Engineer: The target is a DUF3168 domain-containing protein from Clostridium, possibly just one domain of it. Its sequence is MLNMYDYLIEQIQPIVTCYSDEYPQDKQSAEGSKVYPYCTVLMYSAIPNNEYSNNNLVYIDVWSNQHGIEEVETLTDQIYQKLNKTTIMKDDMFIQISRYNPCRLNLNDPDINLKRRQLRFLVKTYEIN

The starting minibinder is SKKKKKKLEKVYEKALKRVEELAGEDLEPYKVYVETDGPLEEILSVFAQMIYDQIQDKLEDKSEEEKEKIYDKIMDFLEEDAEEILNQ

Predicted structure:
């Protein structure tokens, strides 16, 4: 569980600053503003897939405050290409990452100056029998 | 070692290709990173589960016995390919 979060954040960090769940309150500026662009990783649910594996629905949100959409689209594309169709066997973490359907959403933010995109992945976790 | 991990990635890729040929359909290629040191049989078991998951939707109409035989066949491919590749 935490190993999966740590892995995903480590993979995304070189692309864009990435946090678990939400932007940390202790990192907001004295003026209360956030530093853009940034990304969050949230595990929405865990559902048994079959005898061998569980599905974890993972949401990855990307925010940008640029006037246009080039930055948010580029960062979202880079995260997608890095994570989609990846199999990892590291220590005791055995996972396979594939897209959920729908995989990519343009989400509105209450702040009209913000651009937001959400990726949805199925992260299948496996146990050794 | 780095050599063994790269060979295991090739074992997965080869076994996946053999399942594609047997199923008559292309399966999704995955980037595979093996960074664990564990018993070979355990690693191959996880590979088999991952390959099985890619075809499980196509097996909806099969009995549980037939599904088990398909899983065993995937495991056979992996064991054969592992013996071939890891002994190079």
């Amino acid at each position: 569980m935490l190993n999966m979060y740590d892995y995903l954040i480590e993979q995304i960090q070189p692309i864009v600053t990435c946090y678990s769940d939400e932007y940390p309150q202790d990192k907001q500026s004295a003026e209360g503003s956030k530093v853009y662009p940034y990304c969050t990783v949230l595990m929405y649910s865990a559902i048994p897939n079959n005898e061998y594996s569980n599905n974890n629905l993972v949401y990855i949100d990307v925010w940008s405050n640029q006037h246009g959409i080039e930055e948010v689209e580029t960062l979202t594309d880079q995260i997608y290409q890095k994570l989609n169709k990846t199999t990892i066997m590291k220590d005791d973490m055995f996972i396979q990452i594939s897209r959920y359907n729908p995989c990519r959403l343009n989400l509105n933010d209450p702040d009209i100056n913000l651009k937001r995109r959400q990726l949805r992945f199925l992260v299948k976790t496996y146990e050794i029998n | 070692s780095k050599k063994k991990k790269k060979k295991l990635e090739k074992v997965y890729e080869k076994a996946l290709k053999r399942v594609e040929e047997l199923a008559g359909e292309d399966l999704e290629p995955y980037k595979v990173y093996v960074e664990t040191d564990g018993p070979l049989e355990e690693i191959l078991s996880v590979f088999a589960q991952m390959i099985y998951d890619q075809i499980q939707d196509k097996l909806e109409d099969k009995s549980e016995e037939e599904k088990e035989k398909i899983y065993d066949k995937i495991m056979d491919f992996l064991e054969e390919d592992a013996e071939e590749i890891l002994n190079q």

Where does it sit?

Analyst: The binder's strand pairs with the target's strand from Lys85 to Met89, while its second helix lies against the target's Tyr52, Phe94 and Tyr126. Every structure and binding outcome here is computed, not measured.

Engineer: What affinity change is expected from mutating the binder's tyrosine 12 to methionine, valine 46 to isoleucine and methionine 50 to lysine?

Analyst: A large predicted decrease, with no reliable pose. Binder Val46 and Met50 originally share a hydrophobic patch around target Tyr126. Burying a lysine there may be costly, but no mutation is tested alone.

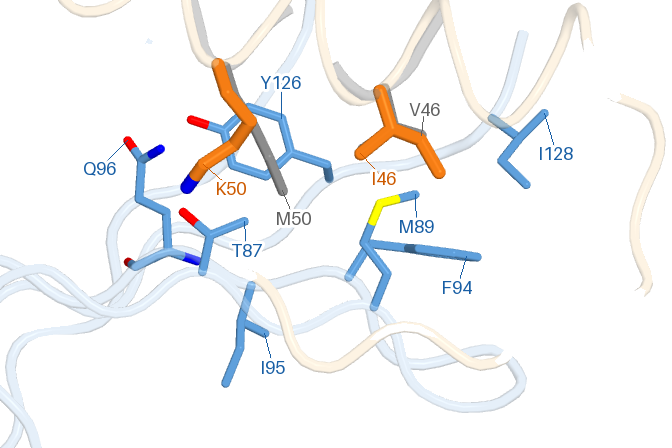
Valine 46 to isoleucine and methionine 50 to lysine, overlaid on the earlier pose near target Met89, Phe94 and Tyr126, with old side chains gray, new ones orange and target residues blue. Dashes in these pictures mark polar contacts in a single prediction; the description keeps to bonds found in a majority of the models.

Engineer: Is glutamine 49 to threonine harmful or helpful?

Analyst: Harmful, by prediction, and the binder's placement becomes uncertain. Glutamine rests against target Tyr52 and Tyr126; short, branched threonine probably cannot reach as well.

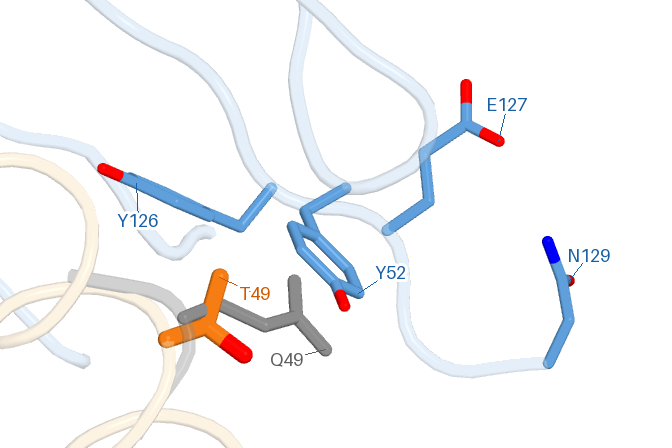
Glutamine 49 to threonine, near target Tyr52 and Tyr126.

Engineer: How would tyrosine 30 to phenylalanine, glutamine 49 to asparagine and methionine 50 to phenylalanine change the interaction?

Analyst: They are predicted to weaken it greatly, leaving no dependable pose. Together they remove a hydroxyl, shorten a side chain and replace a flexible one with a ring, all at the interface, so the cause is unresolved.

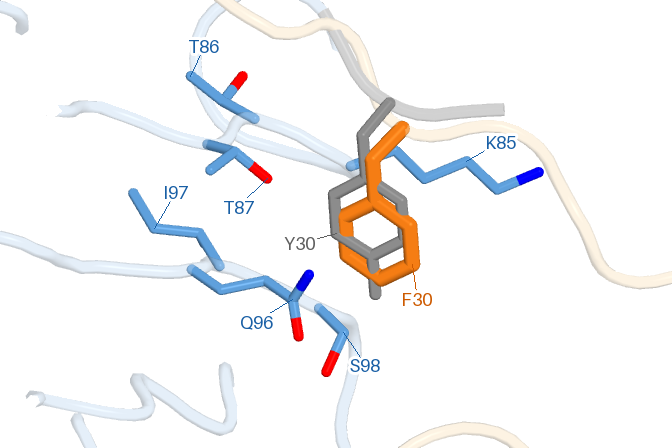
Tyrosine 30 to phenylalanine, near target Lys85, Thr86 and Gln96.

Engineer: What is the expected affinity change for glutamine 54 to phenylalanine?

Analyst: A predicted increase, making this variant the working design. Either side chain, on the second helix, only grazes target Gln96. Binder Tyr12 now packs against target Thr87, and binder Asp53 hydrogen-bonds to target Asn49, though other contacts lapse. The benefit may be indirect.

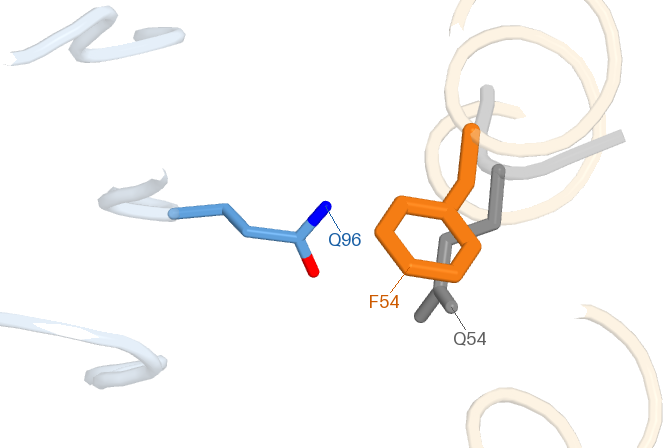
Glutamine 54 to phenylalanine, near target Gln96.

Engineer: Do valine 34 to isoleucine, glutamate 42 to glutamine and tyrosine 71 to phenylalanine together harm or help?

Analyst: They are predicted to help, and all join the working design. Ile34 still skims target Met89, Gln42 keeps glutamate's contact with target Ile128, and Phe71 stays off the interface. A neutral amide may suit that hydrophobic neighbour better, but the credit cannot be divided.

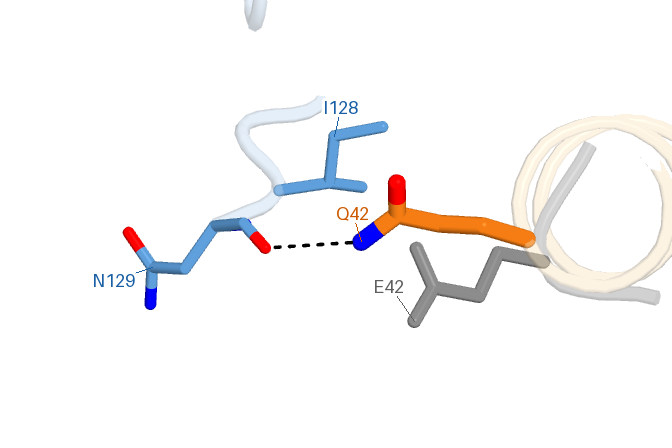
Glutamate 42 to glutamine, near target Ile128 and Asn129.

Engineer: How would tyrosine 12 to tryptophan alter binding?

Analyst: It is expected to weaken it sharply. From the first helix, tyrosine touches target Thr87 and hydrogen-bonds to target Gln96. Tryptophan does neither, perhaps because it is bulkier and lacks the hydroxyl.

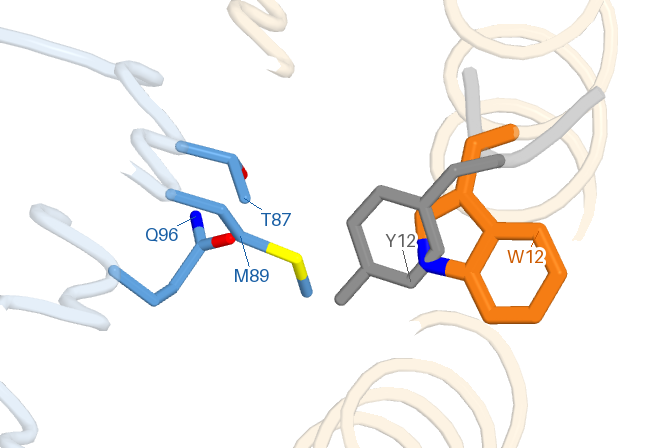
Tyrosine 12 to tryptophan, near target Thr87 and Gln96.

Engineer: What affinity change should tyrosine 30 to arginine bring?

Analyst: A predicted decrease. This loop tyrosine lies across the target's Lys85, Thr86 and Gln96. Arginine keeps only Lys85, suggesting that the ring covers this surface better.

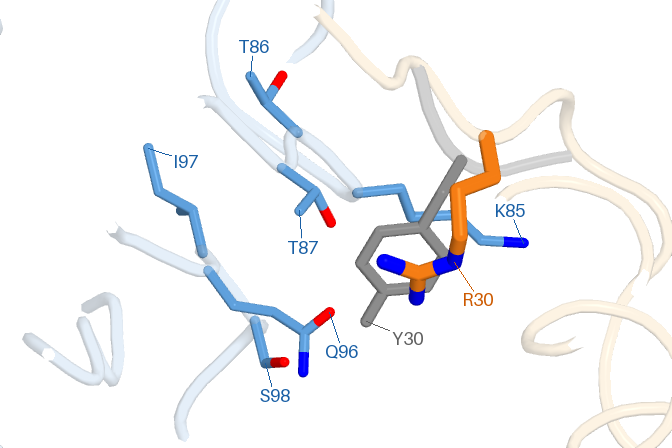
Tyrosine 30 to arginine, near target Lys85, Thr86 and Gln96.

Engineer: Is that mutation harmful or helpful alongside proline 29 to glutamate and tyrosine 33 to aspartate?

Analyst: Very harmful in the model. Arg30 gains hydrogen bonds and Asp33 forms a salt bridge with target Lys90, while Glu29 remains peripheral. But both lose their packing against target Thr86, and the new polar contacts apparently cannot replace the rings.

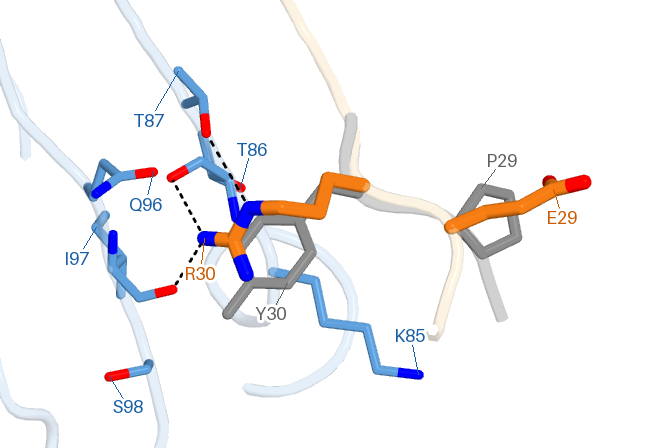
Tyrosine 30 to arginine and proline 29 to glutamate, near target Lys85, Thr86 and Thr87.

Engineer: How would tyrosine 33 to aspartate alone change the interaction?

Analyst: It would weaken it greatly, by prediction. Backbone pairing survives and the bridge to target Lys90 forms, but packing against target Thr86 and Ile88 disappears. An exposed salt bridge competes with water, so it probably repays little of that loss.

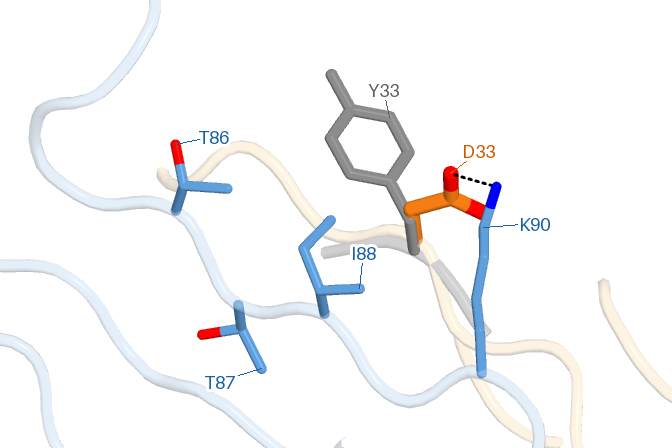
Tyrosine 33 to aspartate, near target Thr86, Ile88 and Lys90.

Engineer: What happens to expected affinity with glutamine 49 to arginine?

Analyst: No predicted change to speak of, so glutamine stays. Arginine preserves the packing against target Tyr52 and Tyr126 and adds a hydrogen bond to target Glu127's backbone. Binder Val46 loses target Ile128, which may offset that.

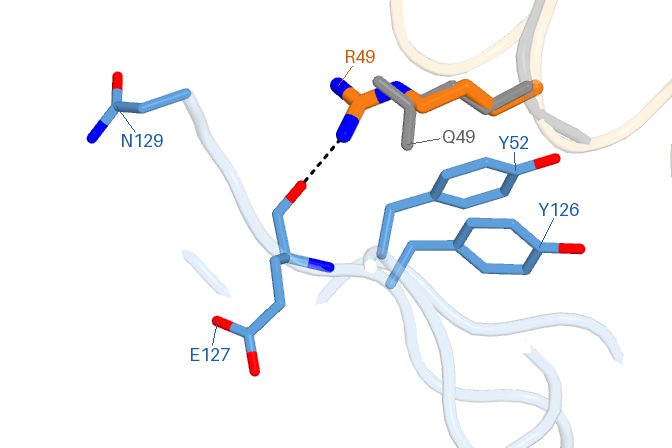
Glutamine 49 to arginine, near target Tyr52, Tyr126 and Glu127.

Engineer: Does lysine 31 to threonine harm or help the complex?

Analyst: It is predicted to do considerable harm. Both residues maintain the strand pairing, but only lysine hydrogen-bonds to the backbone of target Gln81 and Asn84. Its long, charged side chain probably caps the end of that target helix.

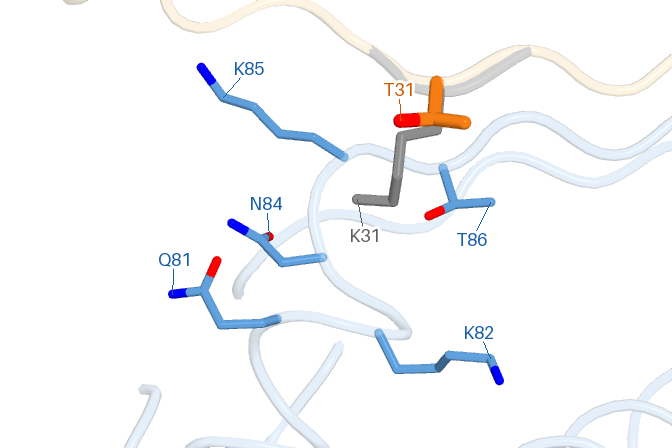
Lysine 31 to threonine, near target Gln81 and Asn84.

Engineer: How would glutamine 49 to lysine affect the interaction?

Analyst: It is predicted to strengthen it, and this becomes the working design. Lysine still lies against target Tyr52 and Tyr126, and aromatic rings can accommodate both its hydrocarbon chain and its charge. Nearby, binder Met50 gains target Ile95 and binder Asp53 hydrogen-bonds to target Tyr52. The contacts don't clearly explain its advantage over arginine.

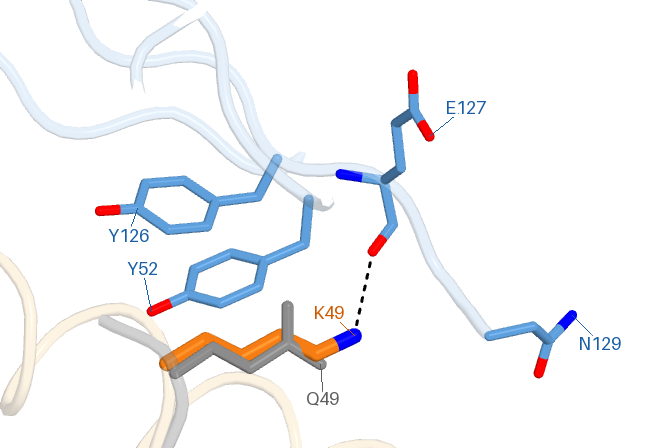
Glutamine 49 to lysine, near target Tyr52 and Tyr126.

Engineer: What affinity change is expected for tyrosine 12 to asparagine, isoleucine 34 to alanine and aspartate 53 to asparagine?

Analyst: A steep predicted drop, without a trustworthy pose. Binder Asp53 normally hydrogen-bonds to the target's Asn49, Asn50, Tyr52, Ser53 and Tyr126. Asparagine could disrupt that network by replacing an acceptor with a donor, though the other mutations may contribute.

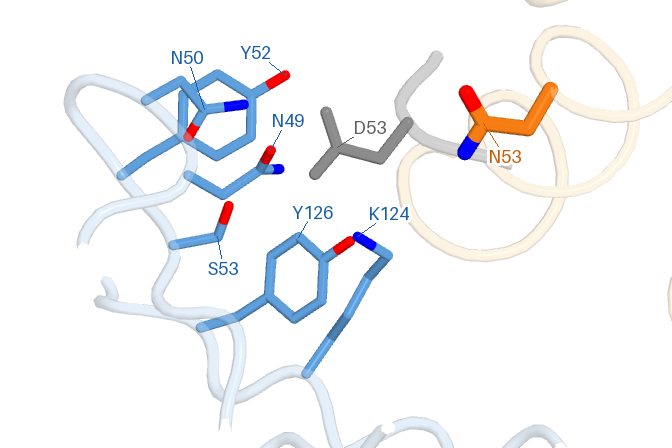
Aspartate 53 to asparagine, overlaid on the earlier pose near target Asn49, Asn50, Ser53 and Tyr126.

Engineer: Is combining glutamate 13 to asparagine, tyrosine 30 to glutamate and glutamate 68 to lysine harmful or helpful?

Analyst: Strongly harmful, as modelled. Binder positions 13 and 68 have no lasting target contact before or after. Glu30 hydrogen-bonds to target Thr87 but gives up target Thr86 and Gln96, making it a plausible, unproven cause.

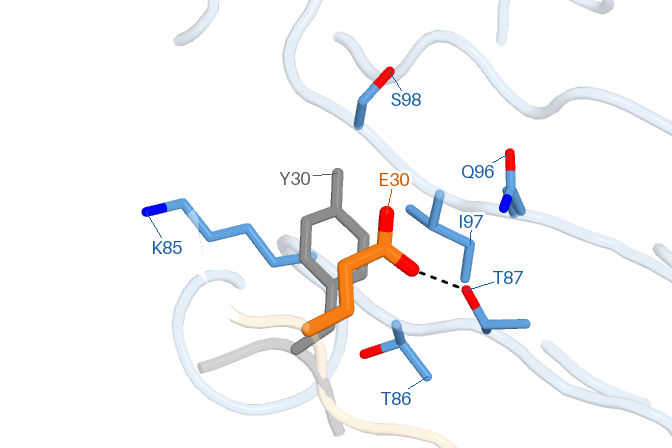
Tyrosine 30 to glutamate, near target Lys85, Thr87 and Gln96.

Engineer: How would proline 29 to tyrosine, lysine 31 to aspartate and glutamate 35 to asparagine change binding?

Analyst: They are predicted to weaken it severely, and no convincing pose emerges. Aspartate cannot donate lysine's hydrogen bonds to the target backbone, but the changes flanking the binder's strand could matter too.

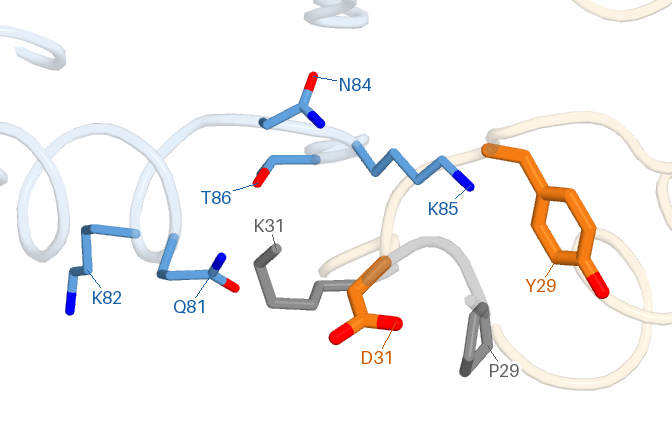
Lysine 31 to aspartate and proline 29 to tyrosine, overlaid on the earlier pose near target Gln81, Asn84 and Lys85.

Engineer: What is the expected affinity change for glutamate 35 to aspartate?

Analyst: A large predicted decrease. This loop residue keeps its charge and its backbone bond to target Met89, but stops packing against target Lys90. Binder Glu20 and Asp26 also lose their salt bridges to target Lys85, although binder Glu28 gains one. Side-chain length seems to matter.

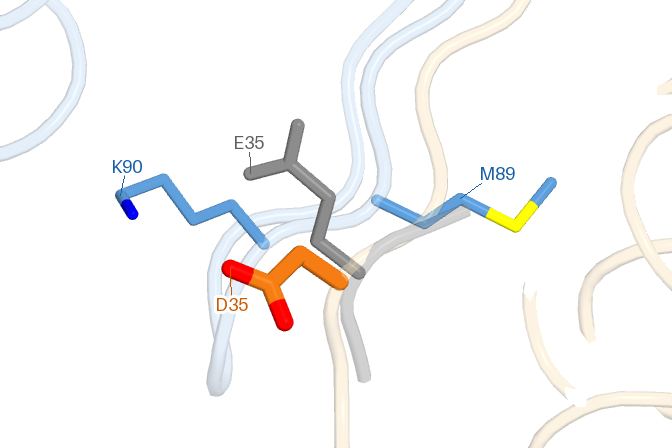
Glutamate 35 to aspartate, near target Met89 and Lys90.

Engineer: Does tyrosine 30 to asparagine harm or help?

Analyst: The predicted harm is large. Asparagine hydrogen-bonds to target Thr86 and Thr87 yet loses target Gln96, as arginine and glutamate do. Tyrosine's broad contact appears more valuable than those bonds.

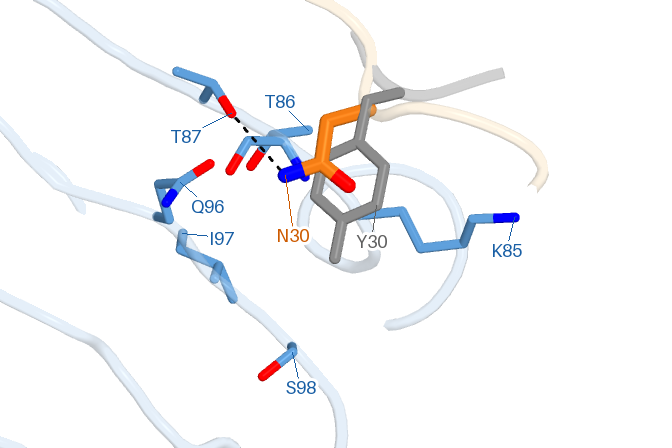
Tyrosine 30 to asparagine, near target Thr86, Thr87 and Gln96.

Engineer: Which design is best overall?

Analyst: The working design with Ile34, Gln42, Lys49, Phe54 and Phe71. It is predicted to bind far better than the start, with a confidently modelled interface. Its sequence is SKKKKKKLEKVYEKALKRVEELAGEDLEPYKVYIETDGPLEQILSVFAKMIYDFIQDKLEDKSEEEKEKIFDKIMDFLEEDAEEILNQ

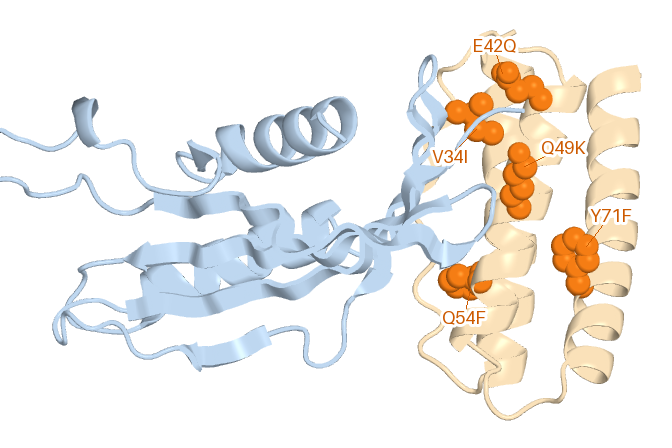
The final complex, target pale blue and binder pale orange, with side chains that differ from the start as orange spheres.

Engineer: What does this target want from a binder?

Analyst: The predictions favor a strand paired along target Lys85 to Met89, supported by side chains with enough reach. On the binder, that means tyrosines at 12, 30 and 33, lysine at 31 for the target's helix end, and glutamate at 35 against target Lys90.

On the second helix, they favor lysine at 49 against the target's tyrosines, and phenylalanine at 54. The best model also has hydrophobic Val46, Phe47 and Met50 over target Met89, and Asp53 in a polar network, though none is tested alone. Avoid shortening binder residues 31, 35 or 49, enlarging Tyr12, or trading the tyrosines' packing for new polar contacts.